# Fitting a minibinder to a Single Cache domain 2-containing protein

How can a small helical protein cover an oily surface while accommodating the charges around it? That is the problem posed by this site on a Single Cache domain 2-containing protein from Paracoccaceae. Nonpolar side chains from helices, strands and loops lie beside acidic residues, an arginine and backbone groups able to form hydrogen bonds.

Target sequence: MRAPHLTAFIVATAATVSPVAAPATDATAGDFGTRAEAVTLAEALMDRIDREGLQAGIDAVFDRAGPYAATRLGVNLFAGPVLIADNREPEMVAAPFDRTPDMTGEPAWPRIVEALGKGTDAELTWYHYDTQAPYDYRCVVRGASSIDALVMICR

The starting minibinder, 66 residues long: MRRAEIAARRFIFDAVRSFFRDGSDESAEELYERIADYLAERFGPEEQEYLAEFAEDMMDAFEALR

Predicted starting complex, target first:
């Protein structure tokens, strides 16, 4: 009839595990913004490209007065596997992602294409924009059905 | 990737993008000649071939999405 020490053990164990275990809400947010924010910006950029062409999409990503300068999210535009706009790392423009590994050492492009086809996020490991430490980005991927342009927005 | 190759891809991208901007007066033939000259000065035949292919891929993308 003595379970008090078992109760105390259970309470301490439960308190330390449950609140800290990766809750589902962590999967929807990253250090740079939310998935919902990334979806909104990605769909707006694809709509811009579909209406006004590829040059307009590139200009929108680099417009210092526009929403892609205002967001902390990493905004990437691709023509085929080639990066053609990047709001956070513009020096990466012209990189062929079918030949460029992320920090895991594996090519990034197959994962991006898989995410597009499955309607899931792409997962890439790269330098954190603020700390420069390795960081696991989760990226919304969108593509137009009528063109070879692809938007990836990473949180 | 080699530093020279990264620079060449950036040069080609910038050249093609500029060709499709409003007010460009360069012909496609002049653009391809300028790219070919850049590549011939810096690379052997194998690199010239796949970098010229990259240039055509960029031209096709900008044309299709005009």
């Amino acid at each position: 009839m003595r379970a008090p020490h078992l109760t105390a053990f259970i309470v301490a164990t439960a308190a330390t595990v449950s609140p800290v275990a990766a809750p589902a809400t962590d999967a929807t947010a990253g250090d740079f913004g939310t998935r919902a924010e990334a979806v909104t910006l990605a769909e707006a950029l694809m709509d811009r490209i579909d209406r006004e062409g590829l040059q307009a999409g590139i200009d929108a990503v680099f417009d210092r007065a526009g929403p892609y300068a205002a967001t902390r999210l990493g905004v990437n535009l691709f023509a085929g596997p080639v990066l053609i706009a990047d709001n956070r790392e513009p020096e990466m423009v012209a990189a062929p992602f079918d030949r460029t590994p992320d920090m895991t050492g594996e090519p990034a492009w197959p994962r991006i294409v898989e995410a597009l086809g499955k309607g899931t996020d792409a997962e890439l490991t790269w330098y954190h924009y603020d700390t420069q430490a390795p960081y696991d980005y989760r990226c919304v991927v969108r593509g137009a059905s009528s063109i070879d342009a692809l938007v990836m927005i990473c949180r | 990737m080699r530093r020279a190759e990264i620079a060449a891809r950036r040069f080609i991208f910038d050249a093609v993008r500029s060709f499709f901007r409003d007010g460009s007066d360069e012909s496609a033939e002049e653009l391809y000649e300028r790219i070919a000259d850049y590549l011939a000065e810096r690379f052997g035949p194998e690199e010239q071939e796949y970098l010229a292919e990259f240039a055509e891929d960029m031209m096709d993308a900008f044309e299709a999405l005009r």

All structures and binding effects here are computed predictions, and none has been measured in a laboratory. Every change is made in the binder, and each design is compared with the reference, the best design so far, which at first is the starting sequence.

## 1. R9Q/F20A

What consequence does R9Q/F20A have for binding? Predicted binding becomes weaker.

In the binder's first helix, R9 rests against target P96, close to the like charge of target R99, while F20 only grazes target Q55. Glutamine removes the like charge, but the variant cannot be placed reliably on the target, so neither change can be singled out. The starting design remains the reference.

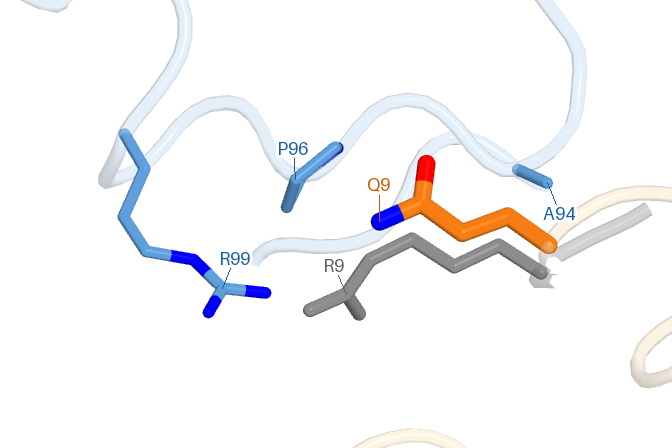
R9Q near target A94, P96 and R99, with the old side chain gray, the new one orange and target residues blue. Dashes in these pictures mark polar contacts in a single prediction; the text follows the consensus of the predictions, so the two can differ.

## 2. R9Q/F62L/L65K

Is R9Q/F62L/L65K neutral as far as binding goes? No, it is predicted to be strongly detrimental.

In the third helix, binder F62 covers target L54 and I58. Binder L65 lies against target L54 and I147 and shares a backbone hydrogen bond with L54. The variant has no dependable docked arrangement. Shrinking one hydrophobic side chain and charging another plausibly spoils this oily patch, though R9Q may contribute. The changes are dropped.

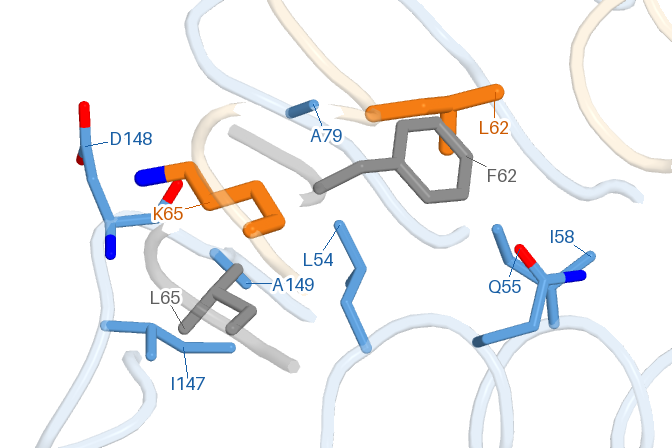
L65K and F62L beside target L54, Q55, I58 and I147.

## 3. I6L/F13L/A61I

What verdict would you give I6L/F13L/A61I? Very favourable; predicted binding rises sharply.

In the first helix, I6 has no stable contact, whereas L6 reaches target A94. Binder L13 keeps the phenylalanine's contact with target I84 and trades V93 for A94. In the third helix, A61 only brushes target L54 and A79, while I61 settles against A79 and D148. Binder M58 also gains target A79.

Better-fitting aliphatic side chains on both helices probably explain the gain, although the credit cannot be divided. This design becomes the reference.

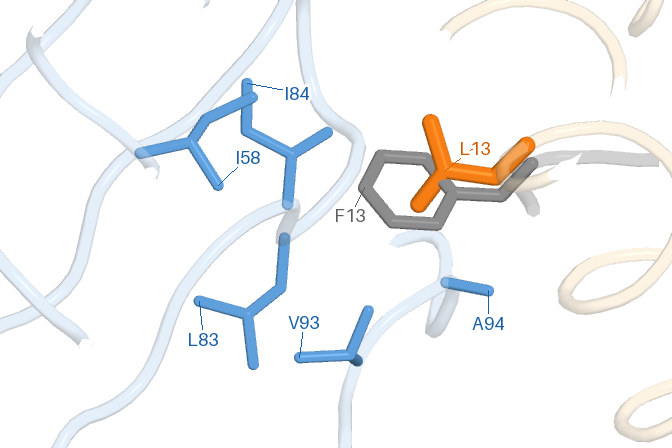
F13L among target I84, V93 and A94.

## 4. L6V/L13M/R17S

Suppose someone swaps in L6V/L13M/R17S. Is that an upgrade? No, it is a large predicted downgrade.

The shorter V6 loses target A94, while M13 keeps target I84 and A94 and adds V93. Binder R17, further along the first helix, hydrogen-bonds to target Q55, lies against Q55 and I58, and forms a salt bridge with D59. Serine retains only a hydrogen bond to Q55. Binder R10 also loses its bond to the backbone of target V93. The losses seem to outweigh methionine's extra contact, and the reference stands.

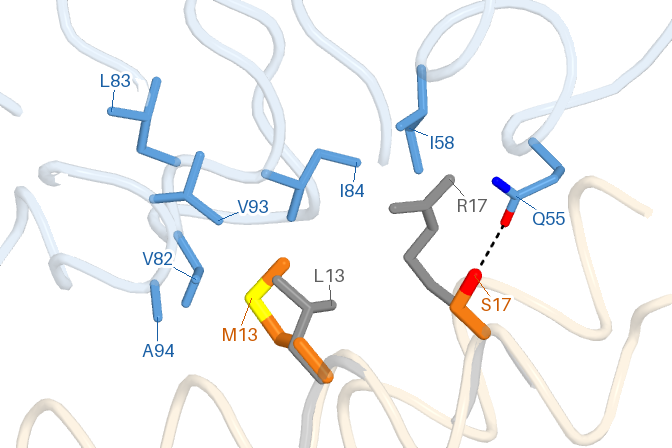
L13M and R17S with target Q55, I58, I84, V93 and A94.

## 5. I61G

True or false: the I61G variant and the reference bind about equally? False; the variant is predicted to bind far worse.

Glycine gives up the contacts with target A79 and D148 and only skims L54. Binder M58 loses target A79 too, and R10 and R17 each lose an interaction. The isoleucine probably fills space that helps seat the binder, and glycine may also loosen the helix. I61 stays.

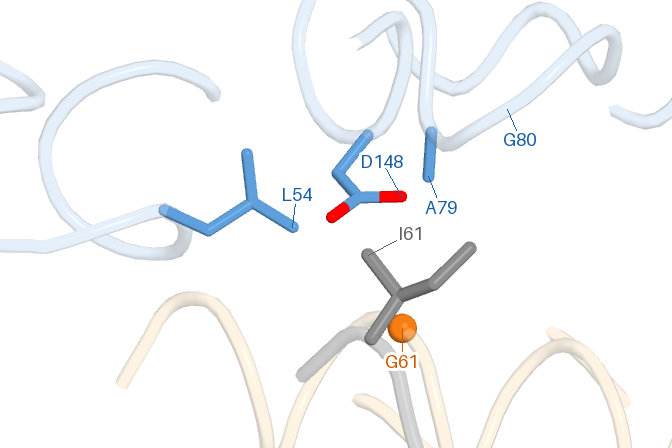
I61G beside target L54, A79, G80 and D148.

## 6. R17A/F62Y

What does R17A/F62Y do to binding? The modelled interaction weakens.

Alanine sheds R17's hydrogen bonds to target Q55, its contact with I58 and its salt bridge with D59. Binder Y62 still covers target L54 and I58 but loses the contact F62 makes with Q55 in the reference. New contacts from binder R10 to target A94 and binder R21 to target Q55 do not compensate. Losing the arginine is a likely cause, though the tyrosine may share responsibility. Neither change is kept.

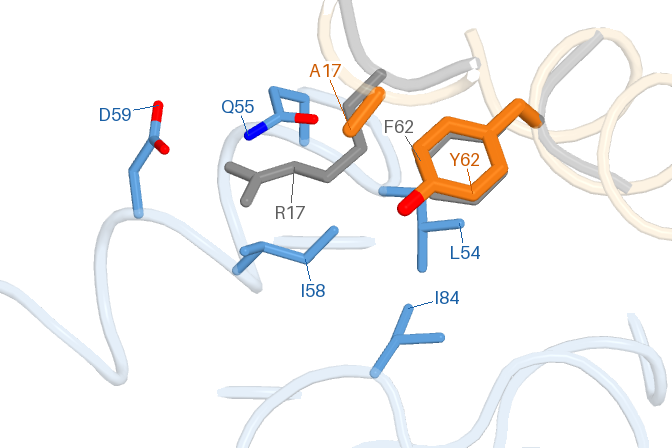
F62Y and R17A near target L54, Q55, I58 and D59.

## 7. F54R

Is F54R a neutral change? No, the prediction is that it is highly detrimental.

Binder F54, in the third helix, leans on V82 in a target strand. With arginine there, no trustworthy bound arrangement emerges. Valine offers a charged group nothing to pair with, which suggests that this position needs a nonpolar side chain. F54 is retained.

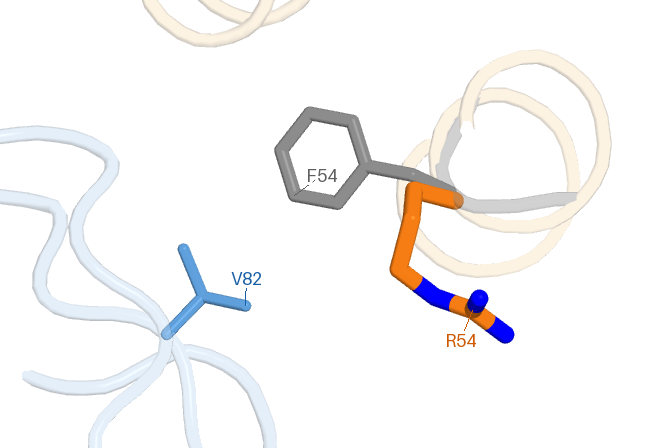
F54R beside target V82, with the variant laid onto the earlier design's pose.

## 8. F11I/F20V/L65Y

What is the verdict on F11I/F20V/L65Y? Very unfavourable; computed binding falls steeply.

Binder position 11 has no steady contact either way, and V20 loses a faint touch on target Q55. Y65 keeps the leucine's contacts with target L54, D148 and A149, but exchanges the backbone hydrogen bond with L54 for a bond to the A149 backbone. Binder R17 loses its hydrogen bonds to target Q55, and R10 its bond to target V93, despite new contacts from binder L6 and R21.

The binder may be sitting differently, either because of the tyrosine or because the two phenylalanines support its fold. The reference is unchanged.

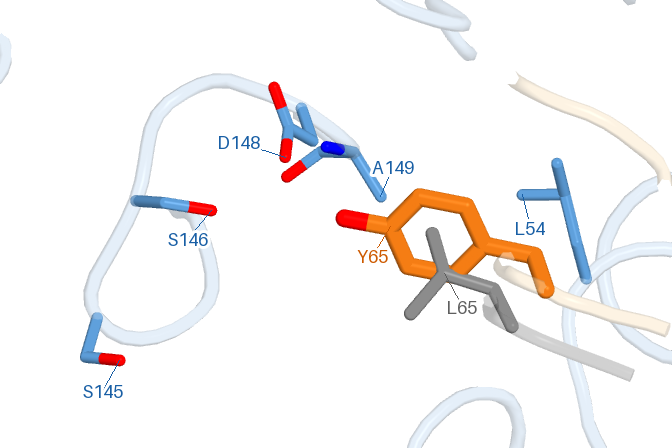
L65Y among target L54, S146, D148 and A149.

## 9. R9H

Would swapping in R9H be an upgrade? No, a predicted downgrade.

Histidine keeps the contact with target P96, adds A94 and removes the like charge near R99, which binder Y50 now touches. However, binder L6 loses target A94, and binder R21 loses its salt bridge with target D59. Relieving the apparent repulsion seems to be worth less than the interactions lost elsewhere. R9 stays.

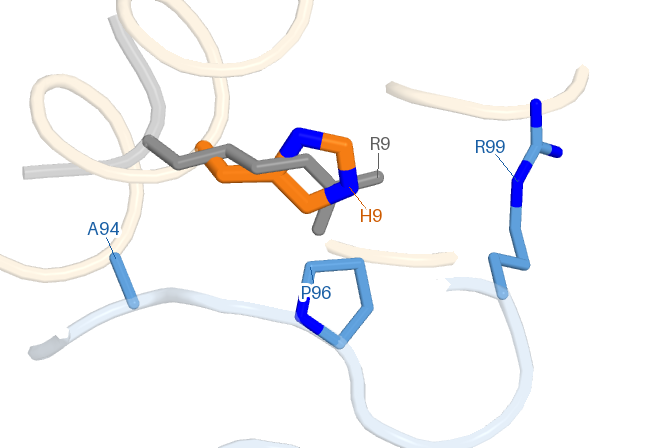
R9H next to target A94, P96 and R99.

## 10. A64R

The claim is that the A64R variant binds about as well as the reference. Is that true? No, it is predicted to bind better.

A64, near the end of the third helix, makes no lasting contact. Arginine reaches target D148 and forms a salt bridge, and binder R9 gains a hydrogen bond to the backbone of target A94. The likely benefit is a new charge pair at the rim that costs no hydrophobic contact. This design is the new reference.

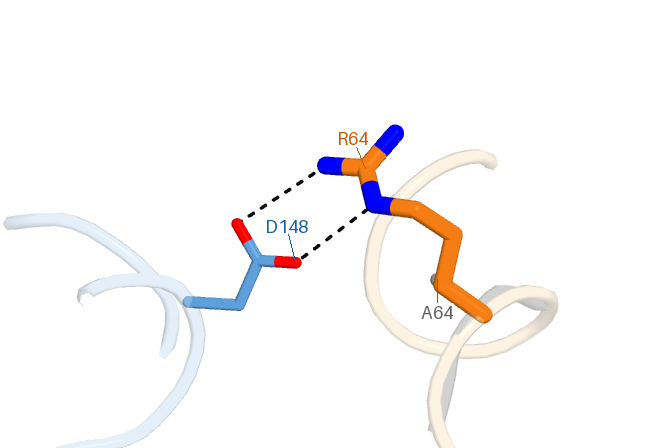
A64R with target D148.

## 11. E5P/R10L/F62W

What consequence does E5P/R10L/F62W have? Binding is expected to become much weaker.

In the reference, binder E5 pairs with target R99, and binder R10 hydrogen-bonds to the backbone of target E91 and V93. Proline and leucine side chains can do neither job, and proline may disturb the first helix. Tryptophan also adds bulk where F62 meets target L54 and I58. The variant's placement is too uncertain to separate these possibilities, and it is set aside.

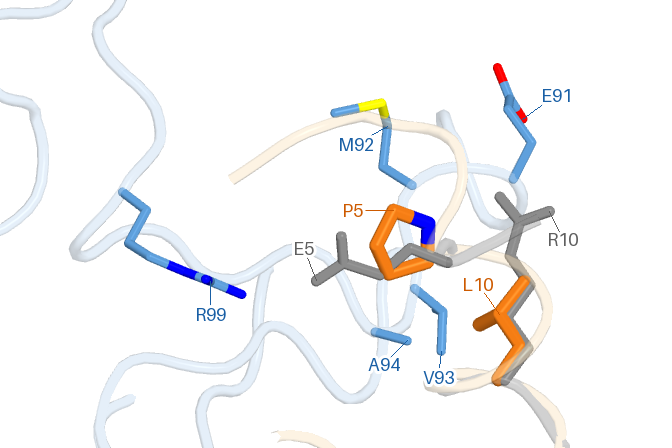
R10L and E5P near target E91, V93 and R99, with the variant laid onto the earlier design's pose.

## 12. R66T

Is R66T neutral for binding? No, it is detrimental in the prediction.

The binder's terminal arginine only grazes target G53, and threonine is just as loosely associated with target L54 and Q55. Binder R9 loses its hydrogen bond to target A94, far from the change. The local contacts do not explain the decline. R66 is kept.

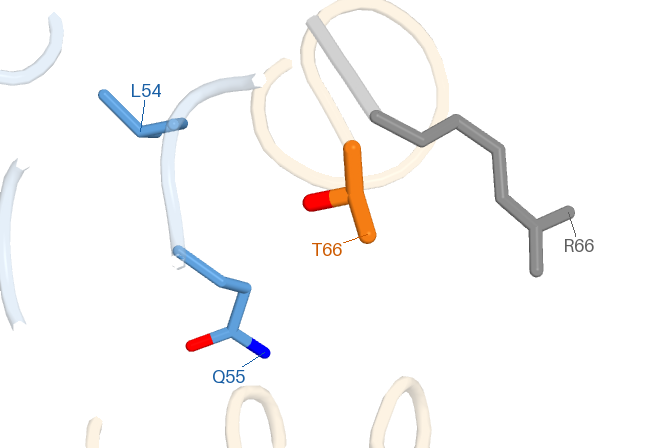
R66T near target L54 and Q55.

## 13. L65Y

How would you judge L65Y on its own? Unfavourable; predicted binding goes down.

This time tyrosine preserves the backbone hydrogen bond with target L54 and the contacts with L54, D148 and A149. It also reaches target A144 and S146, hydrogen-bonding to the latter, while binder R9 loses its bond to target A94. Extra contacts need not mean a better fit, and the larger ring may shift the binder slightly. Leucine stays.

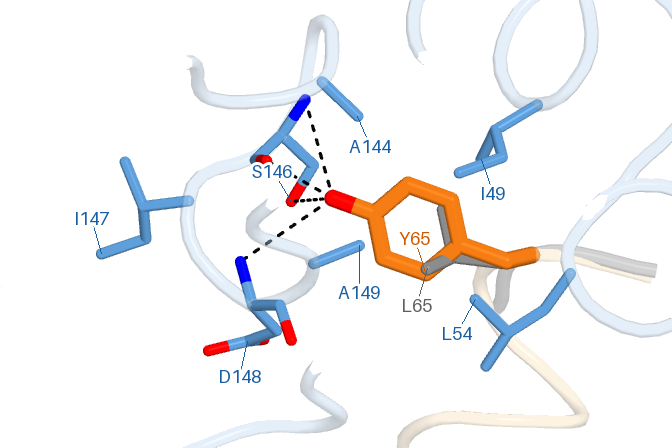
L65Y among target L54, A144, S146, D148 and A149.

## 14. S24G/M58V

Suppose S24G/M58V goes in. Does binding improve? No, it is a major downgrade in the model.

Binder position 24, in a loop, has no steady contact as serine or glycine. In the third helix, M58 spans target A79 and V82, whereas valine scarcely reaches V82. The hydrogen bonds from binder R9 to target A94 and binder L65 to target L54 also disappear. The shortened side chain is the likelier cause, though glycine could loosen the loop. Both changes are discarded.

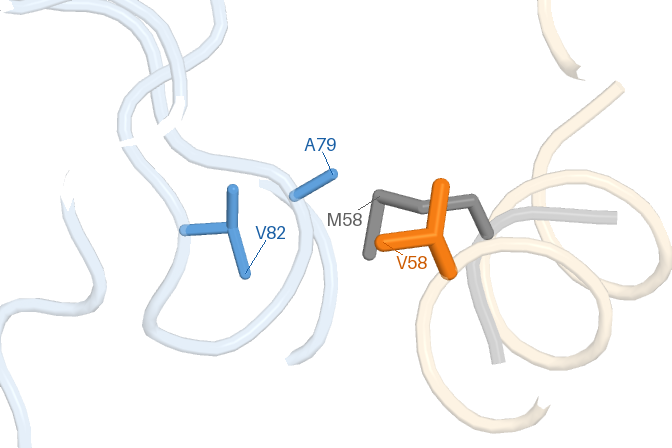
M58V beside target A79 and V82.

## 15. L6E/M58R/F62I

True or false: L6E/M58R/F62I leaves binding about the same? False; predicted binding is far worse.

Charges replace binder L6, which meets target A94, and binder M58, which meets target A79 and V82. A smaller, branched side chain replaces the F62 ring over target L54 and I58. No reliable complex is obtained, plausibly because three nonpolar contacts are disturbed together. The reference holds.

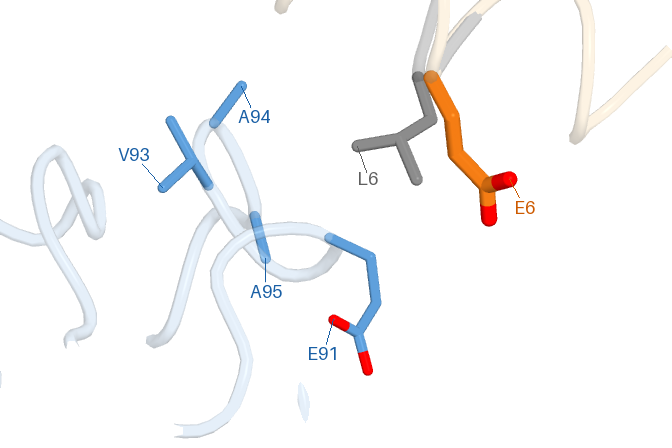
L6E near target E91, V93, A94 and A95, with the variant laid onto the earlier design's pose.

## 16. R9I/F62K/L65V

What happens to binding with R9I/F62K/L65V? It is predicted to weaken greatly.

Isoleucine cannot supply the side-chain hydrogen bonding available to R9 at target A94. Lysine brings a charge to target L54 and I58, and valine has less reach than L65 toward target L54, D148 and A149. The variant finds no convincing position on the target, so these explanations remain inferences. None of the changes is carried forward.

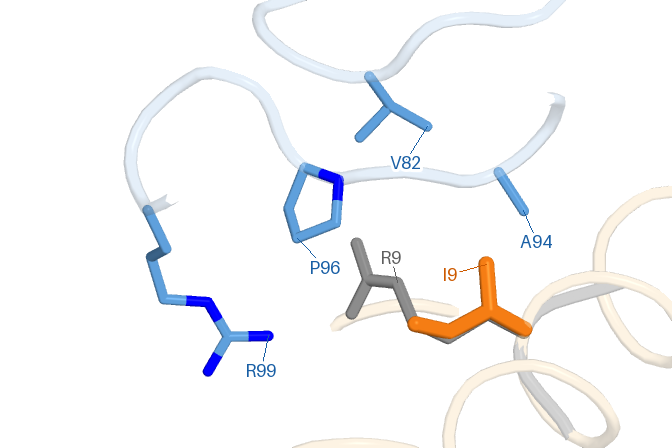
R9I near target A94, P96 and R99, with the variant laid onto the earlier design's pose.

## 17. Y50E/E63K

Is Y50E/E63K a neutral change? No, it is predicted to be beneficial.

Both positions lie in the third helix, and neither has a steady target contact before or after, so contacts do not explain the gain. A change in helix stability or surface charge distribution is possible. This design becomes the reference.

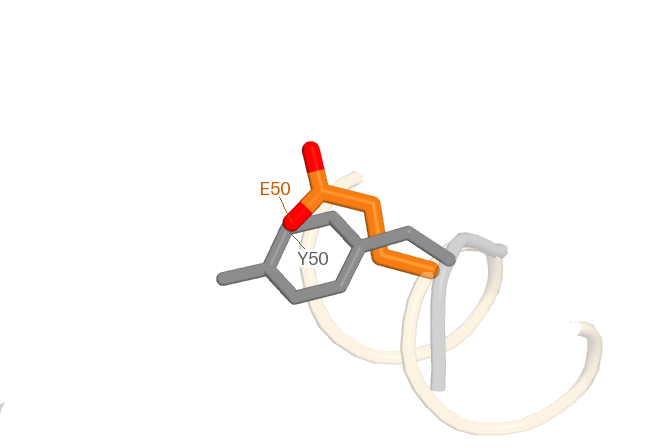
Y50E, with no target residue close enough to be drawn.

## 18. M58V

What verdict does M58V earn alone? Strongly unfavourable; modelled binding drops sharply.

Valine loses both target A79 and V82. Binder E5 loses its salt bridge with target R99, and R9 its bond to target A94, although binder R66 gains a backbone hydrogen bond with target L54. This change is thus damaging even without S24G, probably because valine is too short to reach the target and is less suited to a helix. M58 stays.

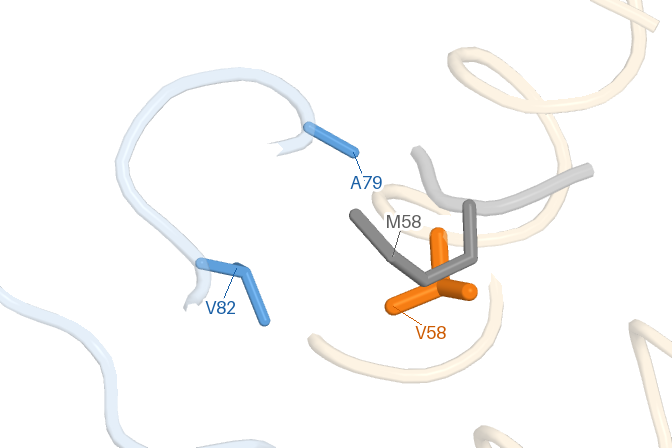
M58V with target A79 and V82.

## The best design

Design 17 is the best overall. It carries I6L/F13L/Y50E/A61I/E63K/A64R, has a confidently modelled interface and is predicted to bind far better than the starting design.

Its sequence: MRRAELAARRFILDAVRSFFRDGSDESAEELYERIADYLAERFGPEEQEELAEFAEDMMDIFKRLR

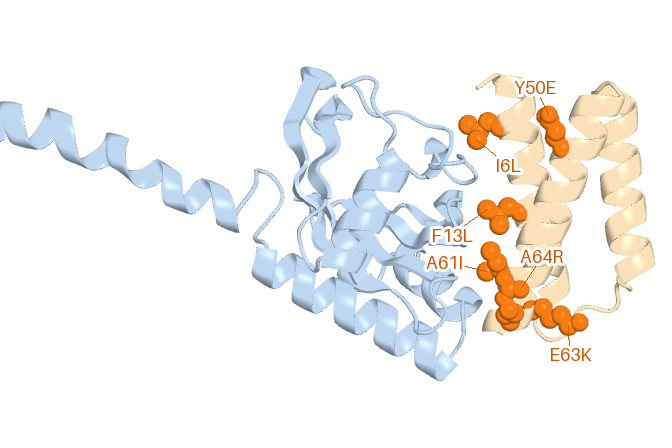
The whole final complex, with the target pale blue, the binder pale orange and side chains that differ from the start as orange spheres.

## What does this target want from a binder?

The predictions favor a nonpolar centre with side chains long enough to reach the target. Single changes support binder F54 on target V82, M58 across target A79 and V82, I61 against target A79, and L65 beside target L54 and A149. Binder F62 on target L54 and I58, and L6 and L13 around target A94 and I84, also belong to the best interface, but are tested only in combination.

Around that centre, the predictions favor long polar side chains with specific partners. Binder R64 pairs with target D148, R17 and R21 with target D59, and E5 with target R99. Binder R17 also hydrogen-bonds to target Q55, while R9 and R10 bond to the target backbone at E91, V93 and A94.

The predictions argue against putting charge on the oily patch, shortening binder positions 58 or 61, enlarging L65 to tyrosine, or replacing R9 merely because it lies near another positive charge.